Binder mutations against a DUF4404 family protein

An isoleucine ends the target's chain, presenting both a greasy side chain and exposed backbone next to a helical surface rich in leucine and methionine. The target is a DUF4404 family protein from Porticoccaceae, possibly a single domain of it, and the binder is a 92-residue miniprotein with three helices and a C-terminal tail.

Target sequence: MTSEDLKTQIQELRQQLEYASKTDSHVKDMFGSLMEDIVVLATQGPEEVDAEGVKDQLEQRATDFENRHPRIASLMRQLMDLLAKMGI

Starting binder: SSEEEEEERLEEIKEILEDLVDEILDIFEEVLGIDPRLIRRVKRILYSLVDKIIEAKARIYHHHHHSEEAEEELEEYKQLFIILALGGPFIQ

Every structure and outcome here is a prediction from a model, and none has been checked in the laboratory. Each step mutates the binder and is compared with the incumbent, the best design up to that point.

Step 1 puts lysine in place of Ile13, on the first helix, and the score is essentially unchanged. Isoleucine rests against target Ile88; lysine keeps that contact and adds a hydrogen bond to the backbone of target Gly87. Some packing by the third helix disappears, perhaps offsetting the gain. The starting design remains the incumbent.

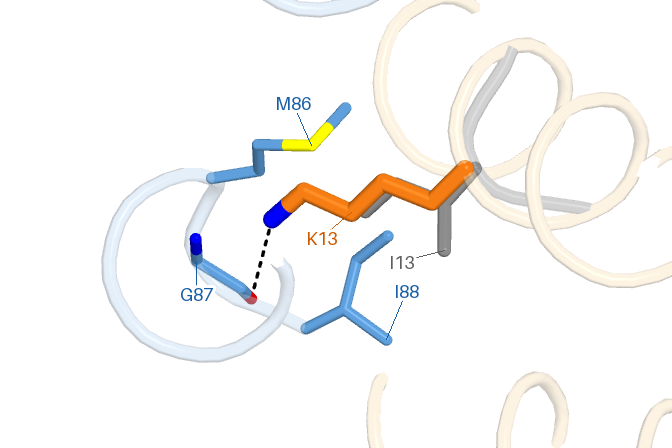
Lysine in place of Ile13 near target Met86, Gly87 and Ile88, with the old side chain gray, the new one orange and the target blue. Each close-up shows one of several predicted models, with close polar atoms joined by dashes; the text counts only contacts that most of the models share.

With phenylalanine in place of Val31 and aspartate in place of Leu38, step 2 is predicted to bind worse. The ring keeps valine's contacts with target Arg14 and Glu18 but misses target Leu17. On the second helix, aspartate gives up target Met35 and Glu36 for Val39. A carboxylate probably suits this oily, partly acidic patch poorly, though either mutation could be responsible. Neither is kept.

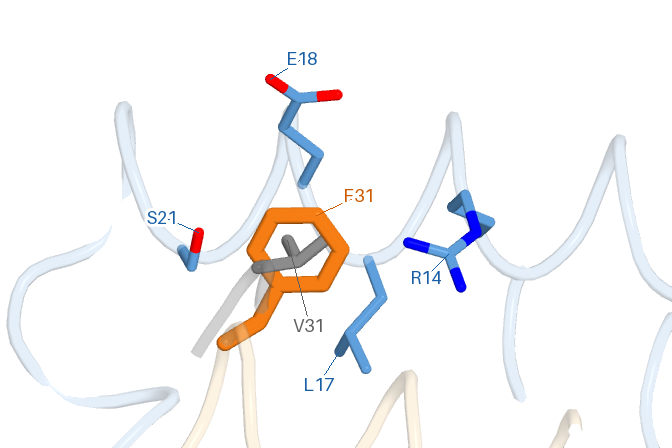
Phenylalanine in place of Val31, with target Arg14, Leu17, Glu18 and Ser21.

Step 3 combines tyrosine in place of Leu20, phenylalanine in place of Val31 and glutamate in place of Ile45, and is inferior by the score. Tyrosine leaves target Ile10 and reaches Leu79 and Met80. Phenylalanine again misses target Leu17, while glutamate retains target Ala42 but loses Ile38 and Val39. Thinner aliphatic packing is a plausible cause, and the set is dropped.

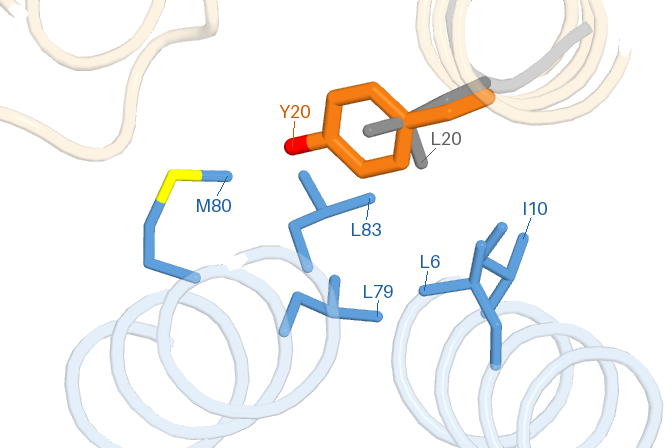
Tyrosine in place of Leu20, with target Leu6, Ile10, Leu79, Met80 and Leu83.

Tyrosine in place of Phe28 and alanine in place of Val42, in step 4, are predicted to boost binding. Tyrosine preserves the aromatic contact with target Leu17, Phe31 and Met35. Alanine only grazes target Met35 and Val39, where valine sat against Met35 and Ile38, and binder Leu38 now reaches target Val39. The smaller side chain may let the second helix settle, but the contacts offer no clear explanation. Both mutations enter the incumbent.

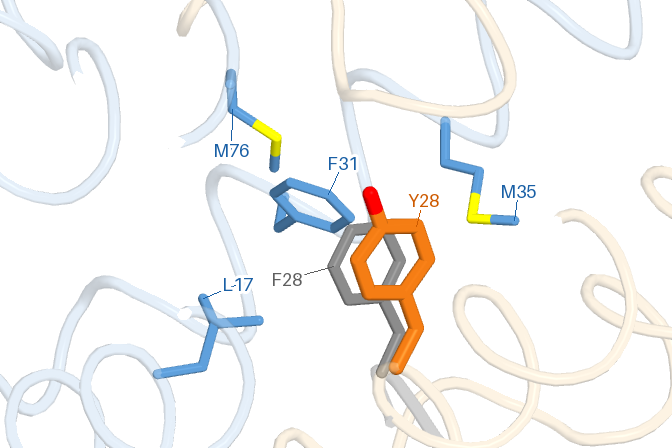
Tyrosine in place of Phe28, with target Leu17, Phe31, Met35 and Met76.

Step 5, with serine in place of Val31 and serine in place of Gln92, is predicted to bind worse. The binder adopts a different pose, and Ser31 meets target Val27 instead of Arg14, Leu17 and Glu18. Position 92 has no lasting contact before or after. Taken with the phenylalanine variants, this suggests that position 31 suits a compact hydrophobic side chain. The incumbent stands.

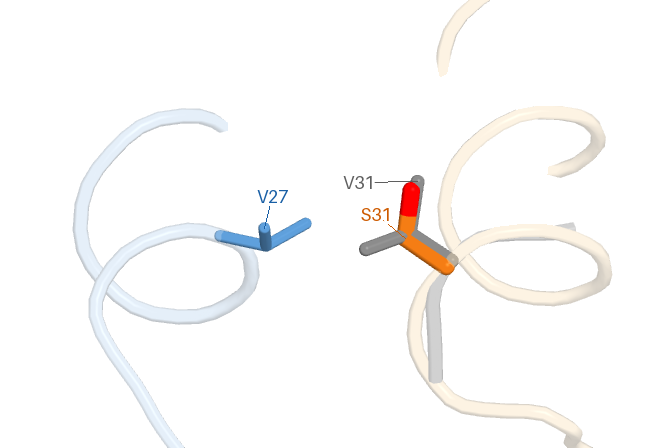
Serine in place of Val31 near target Val27, with the old binder overlaid on the new pose.

Glycine in place of Tyr28, alone in step 6, is predicted to diminish binding sharply. The ring's contacts with target Leu17, Phe31 and Met35 vanish, and binder Val31 also loses target Leu17. Glycine probably leaves a cavity and loosens the helix, so the cost may involve both packing and folding. Tyrosine stays.

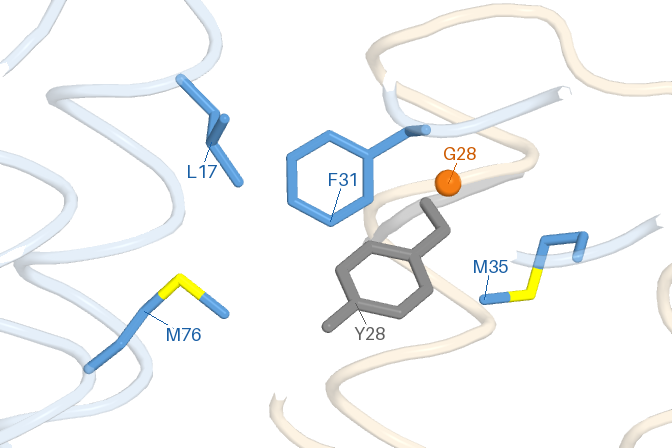
Glycine in place of Tyr28, with target Leu17, Phe31, Met35 and Met76.

Step 7 brings arginine in place of Glu23, glutamate in place of Tyr77 and methionine in place of Leu80, and is far inferior by the score. The pose shifts: position 23 moves from target Ile10 to a hydrogen bond with Gln78, and position 80 from target Val49 and Ala51 to Lys7 and Ile10. Position 77 loses its light touch on target Pro46 and Glu47. The new partners apparently cannot replace the old arrangement, and all three mutations are discarded.

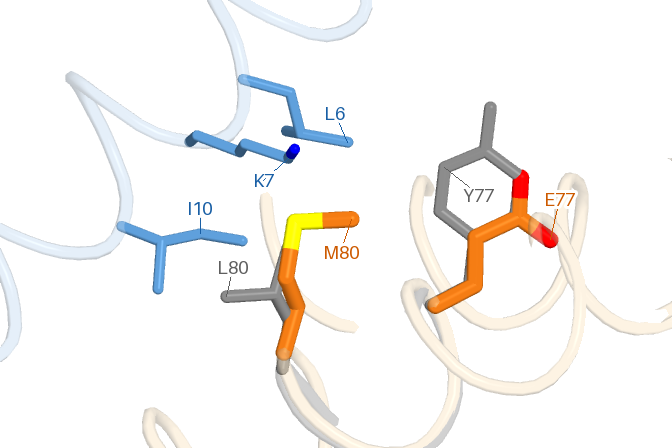
Methionine in place of Leu80 and glutamate in place of Tyr77, with target Leu6, Lys7 and Ile10 and the old binder overlaid on the new pose.

In step 8, phenylalanine in place of Ile82, phenylalanine in place of Leu86 and alanine in place of Phe90 give a design predicted to bind better. On the third helix, Phe82 keeps target Met80 and adds Leu83, while Phe86 keeps target Met76 and Leu79 and adds Met80. In the tail, alanine meets target Met80, whereas the incumbent's Phe90 has no stable partner. Flexible methionines mould well around aromatic rings, which may explain the gain, although no mutation is isolated. All three are carried forward.

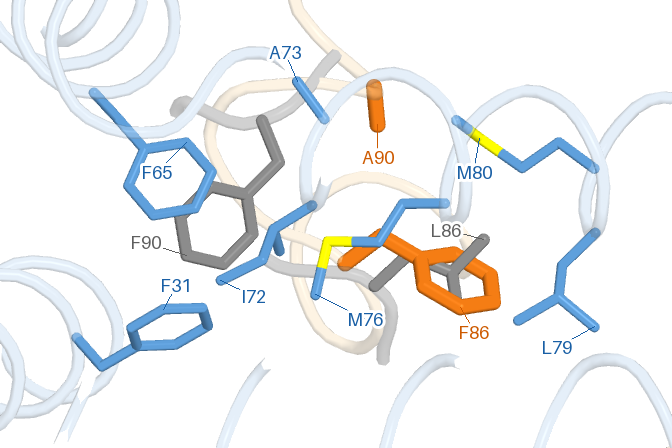
Phenylalanine in place of Leu86 and alanine in place of Phe90, with target residues including Met76, Leu79 and Met80.

Step 9 has glutamine in place of Ala90 and proline in place of Ile91, and is predicted to diminish binding. The pose shifts, with glutamine merely brushing target Lys55, Glu59 and Met80. Proline contacts target Met80 instead of isoleucine's partners, Lys55 and Ala62. A bulkier polar residue followed by a rigid one may misalign the tail. The pair is set aside.

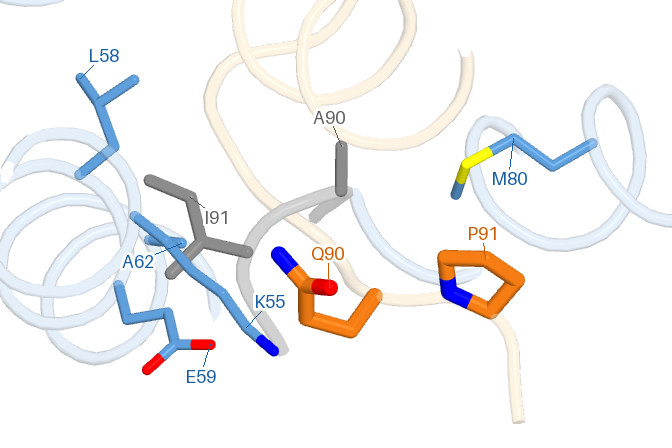
Glutamine in place of Ala90 and proline in place of Ile91, with target Lys55, Leu58, Glu59, Ala62 and Met80.

Lysine in place of Ile39, asparagine in place of Ser48 and glutamine in place of Phe86 make step 10 far inferior by the score. In a shifted pose, lysine loses target Met35, and position 48 trades a faint contact with target Pro46 for Met1. Glutamine hydrogen-bonds to target Glu36, abandoning Met76, Leu79 and Met80. Making two hydrophobic contact residues polar is the likely cost, and nothing is retained.

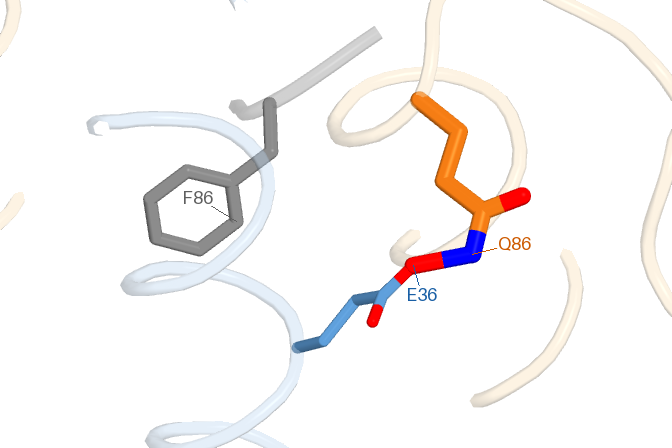
Glutamine in place of Phe86 near target Glu36, with the old binder overlaid on the new pose.

Step 11, with leucine in place of Ile39 and valine in place of Ile91, is predicted to bind worse. Leucine still meets target Met35, but valine loses target Lys55 and Ala62 and only skims Met80. Elsewhere, binder Tyr28 loses target Leu17 and binder Phe86 loses target Met80, so even conservative mutations seem able to disturb distant packing. Both isoleucines stay.

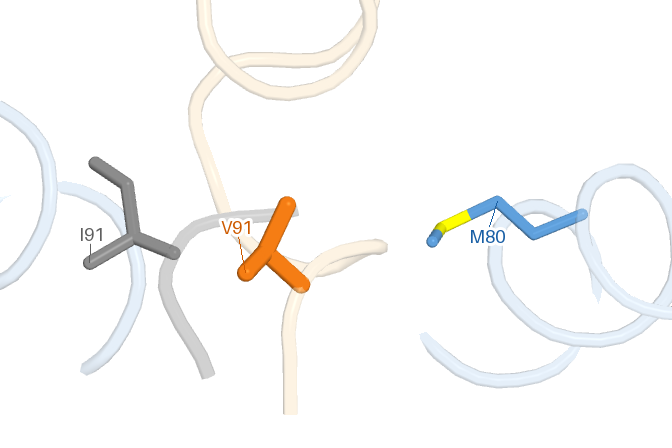
Valine in place of Ile91 near target Met80, with the old binder overlaid on the new pose.

Step 12 introduces lysine in place of Glu23, histidine in place of Phe82 and lysine in place of Ile83, and is predicted to bind much worse. The model cannot place this binder reliably. The original residues contact target Ile10, Met80 with Leu83, and Ile38, respectively. These partners are all nonpolar and probably compensate poorly for burying polar or charged groups. The incumbent is unchanged.

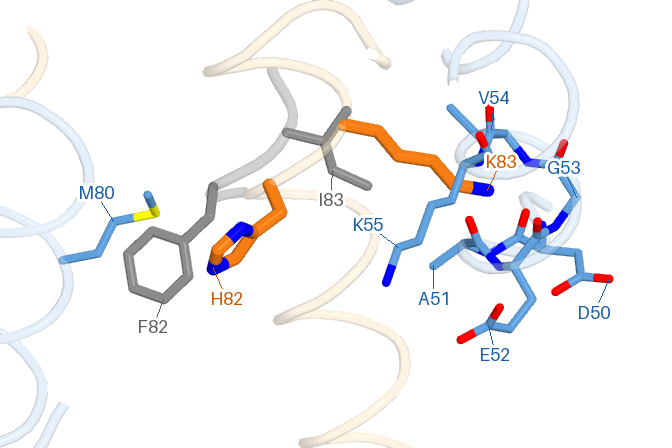
Lysine in place of Ile83 and histidine in place of Phe82, overlaid on the earlier pose, with target Asp50 through Lys55 and Met80.

Valine in place of Pro89, the sole mutation of step 13, is superior by the score. It keeps proline's contacts with target Phe65, Ala73 and Met76 and adds Phe31 and Glu66. The backbone of binder Ala90 also gains a hydrogen bond to target Glu66. Valine plausibly fills this hydrophobic pocket more fully while freeing the tail from proline's constraint. It joins the incumbent.

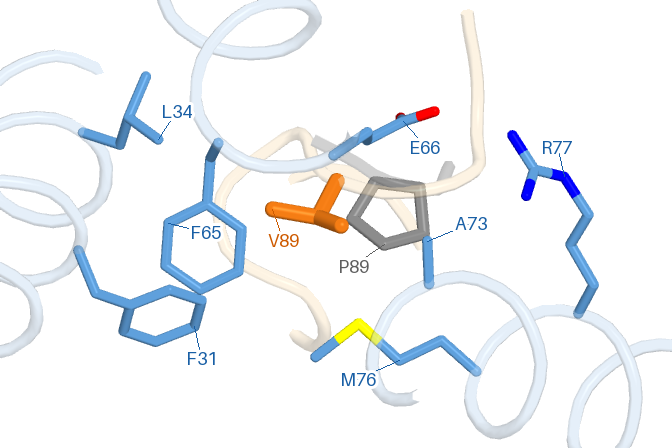
Valine in place of Pro89, with target residues including Phe31, Phe65, Glu66, Ala73 and Met76.

Step 14 puts proline in place of Arg9, phenylalanine in place of Leu17 and alanine in place of Val89, and is predicted to diminish binding greatly. Proline removes a hydrogen bond to the backbone of target Met86 and may kink the first helix. Phenylalanine keeps target Ile88. Alanine holds target Ala73 and Met76 but loses Phe31, Phe65 and Glu66, suggesting an underfilled pocket. The three share the outcome and are dropped.

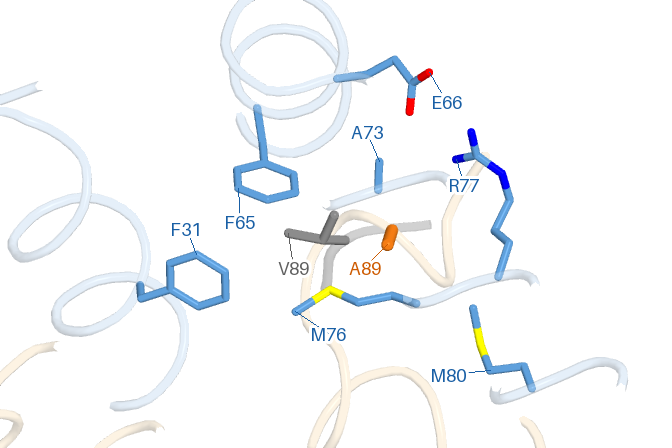
Alanine in place of Val89, with target residues including Phe31, Phe65, Glu66, Ala73 and Met76.

With lysine in place of Tyr28, leucine in place of Ile45 and glutamate in place of Lys57, step 15 is far inferior by the score. No dependable pose emerges. Lysine would bring a charge to target Leu17, Phe31 and Met35, and glutamate cannot donate the hydrogen bond that Lys57 makes to the backbone of target Gly87. Leucine, replacing a residue against target Val39 and Ala42, looks milder but is not tested alone. None is kept.

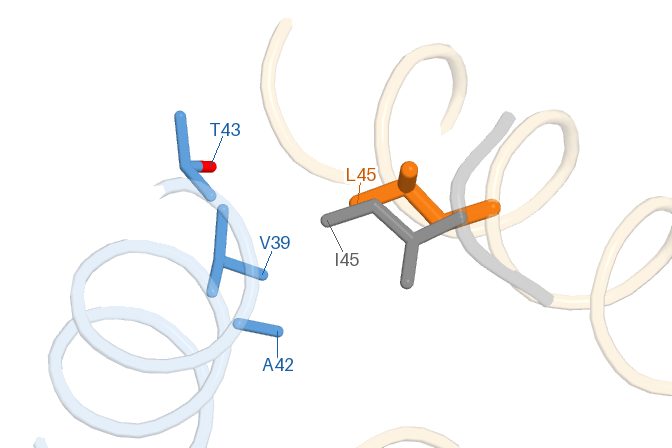
Leucine in place of Ile45, overlaid on the earlier pose, with target Val39, Ala42 and Thr43.

Threonine in place of Ile91 and alanine in place of Gln92 leave step 16 about level by the score. Threonine retains target Met80 and loses Lys55, which position 92 brushes before and after. The tip of the tail seems to tolerate some change in this incumbent, which stays as it is.

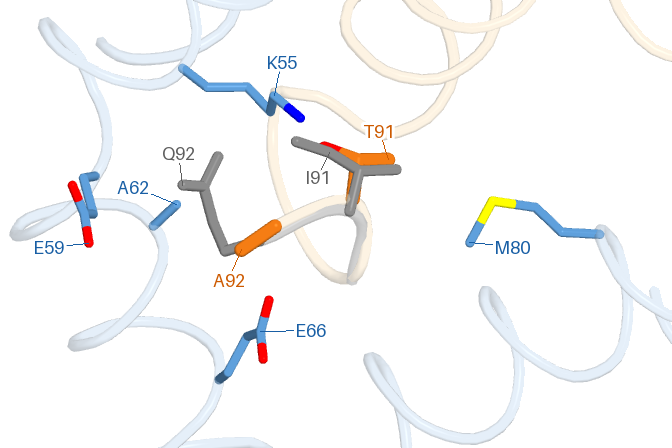
Threonine in place of Ile91 and alanine in place of Gln92, with target Lys55, Glu59, Ala62, Glu66 and Met80.

Step 17 tests only glutamate in place of Leu32 and is predicted to bind far worse. Leucine, at the end of the first helix, lies against target Leu17 and Phe31; with glutamate, the binder's position becomes uncertain. Stripping water from a carboxylate at this nonpolar spot is probably too costly. Leucine stays.

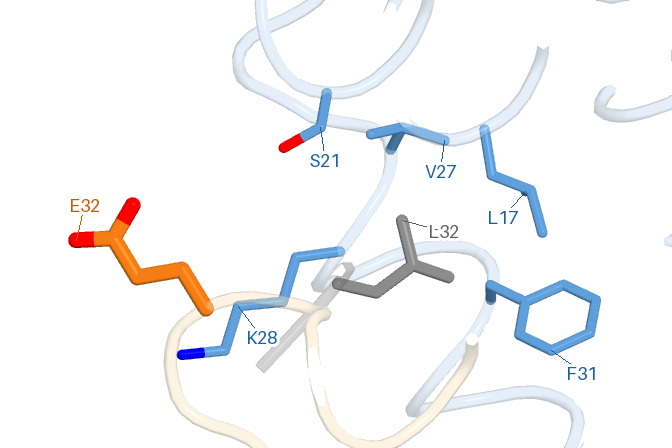
Glutamate in place of Leu32, overlaid on the earlier pose, with target Leu17, Ser21, Val27, Lys28 and Phe31.

Step 18, with lysine in place of Leu20, tyrosine in place of Lys78 and tyrosine in place of Ile91, is much inferior by the score. The model finds no trustworthy arrangement. Leu20 covers target Ile10, Lys78 hydrogen-bonds to the backbone of target Ile88, and Ile91 meets target Lys55 and Met80. A buried charge, a lost hydrogen bond or a crowded tail could each contribute, and the set is dropped.

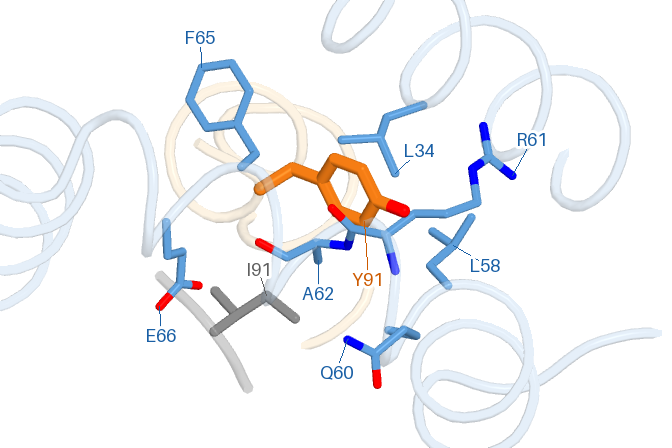
Tyrosine in place of Ile91, overlaid on the earlier pose, with target residues including Leu58, Ala62, Phe65 and Glu66.

The best design overall comes from step 13 and carries Tyr28, Ala42, Phe82, Phe86, Val89 and Ala90. It is predicted to bind far better than the start, with a confidently modelled interface.

Final binder: SSEEEEEERLEEIKEILEDLVDEILDIYEEVLGIDPRLIRRAKRILYSLVDKIIEAKARIYHHHHHSEEAEEELEEYKQLFFILAFGGVAIQ

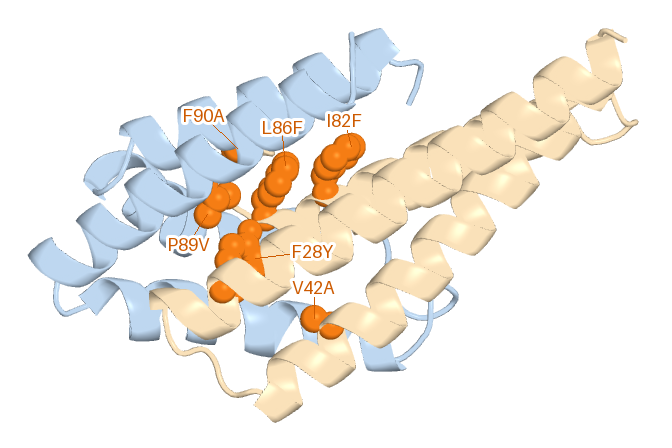
The final complex, with the target pale blue, the binder pale orange and side chains that differ from the start as orange spheres.

The predictions favor a broad, closely fitted hydrophobic interface. Single mutations give the clearest guidance: an aromatic ring at binder position 28 against target Leu17, Phe31 and Met35, a nonpolar residue such as leucine at 32, and valine at 89 beside target Phe31, Phe65, Ala73 and Met76. Combined mutations point, less firmly, to phenylalanines at binder positions 82 and 86 around target Met80, valine at 31, alanines at 42 and 90, and aliphatic side chains at 20, 38, 45 and 83.

The modelled polar contacts are worth preserving too. Binder Arg9, Lys57 and Lys78 hydrogen-bond to the backbone of target Met86, Gly87 and Ile88, respectively, and binder Glu30 forms a salt bridge with target Arg14. Positions 13 and 92 appear to allow some freedom. The predictions argue against charges on the hydrophobic face, against stripping the ring from position 28 and, more tentatively, against proline in the first helix or the tail.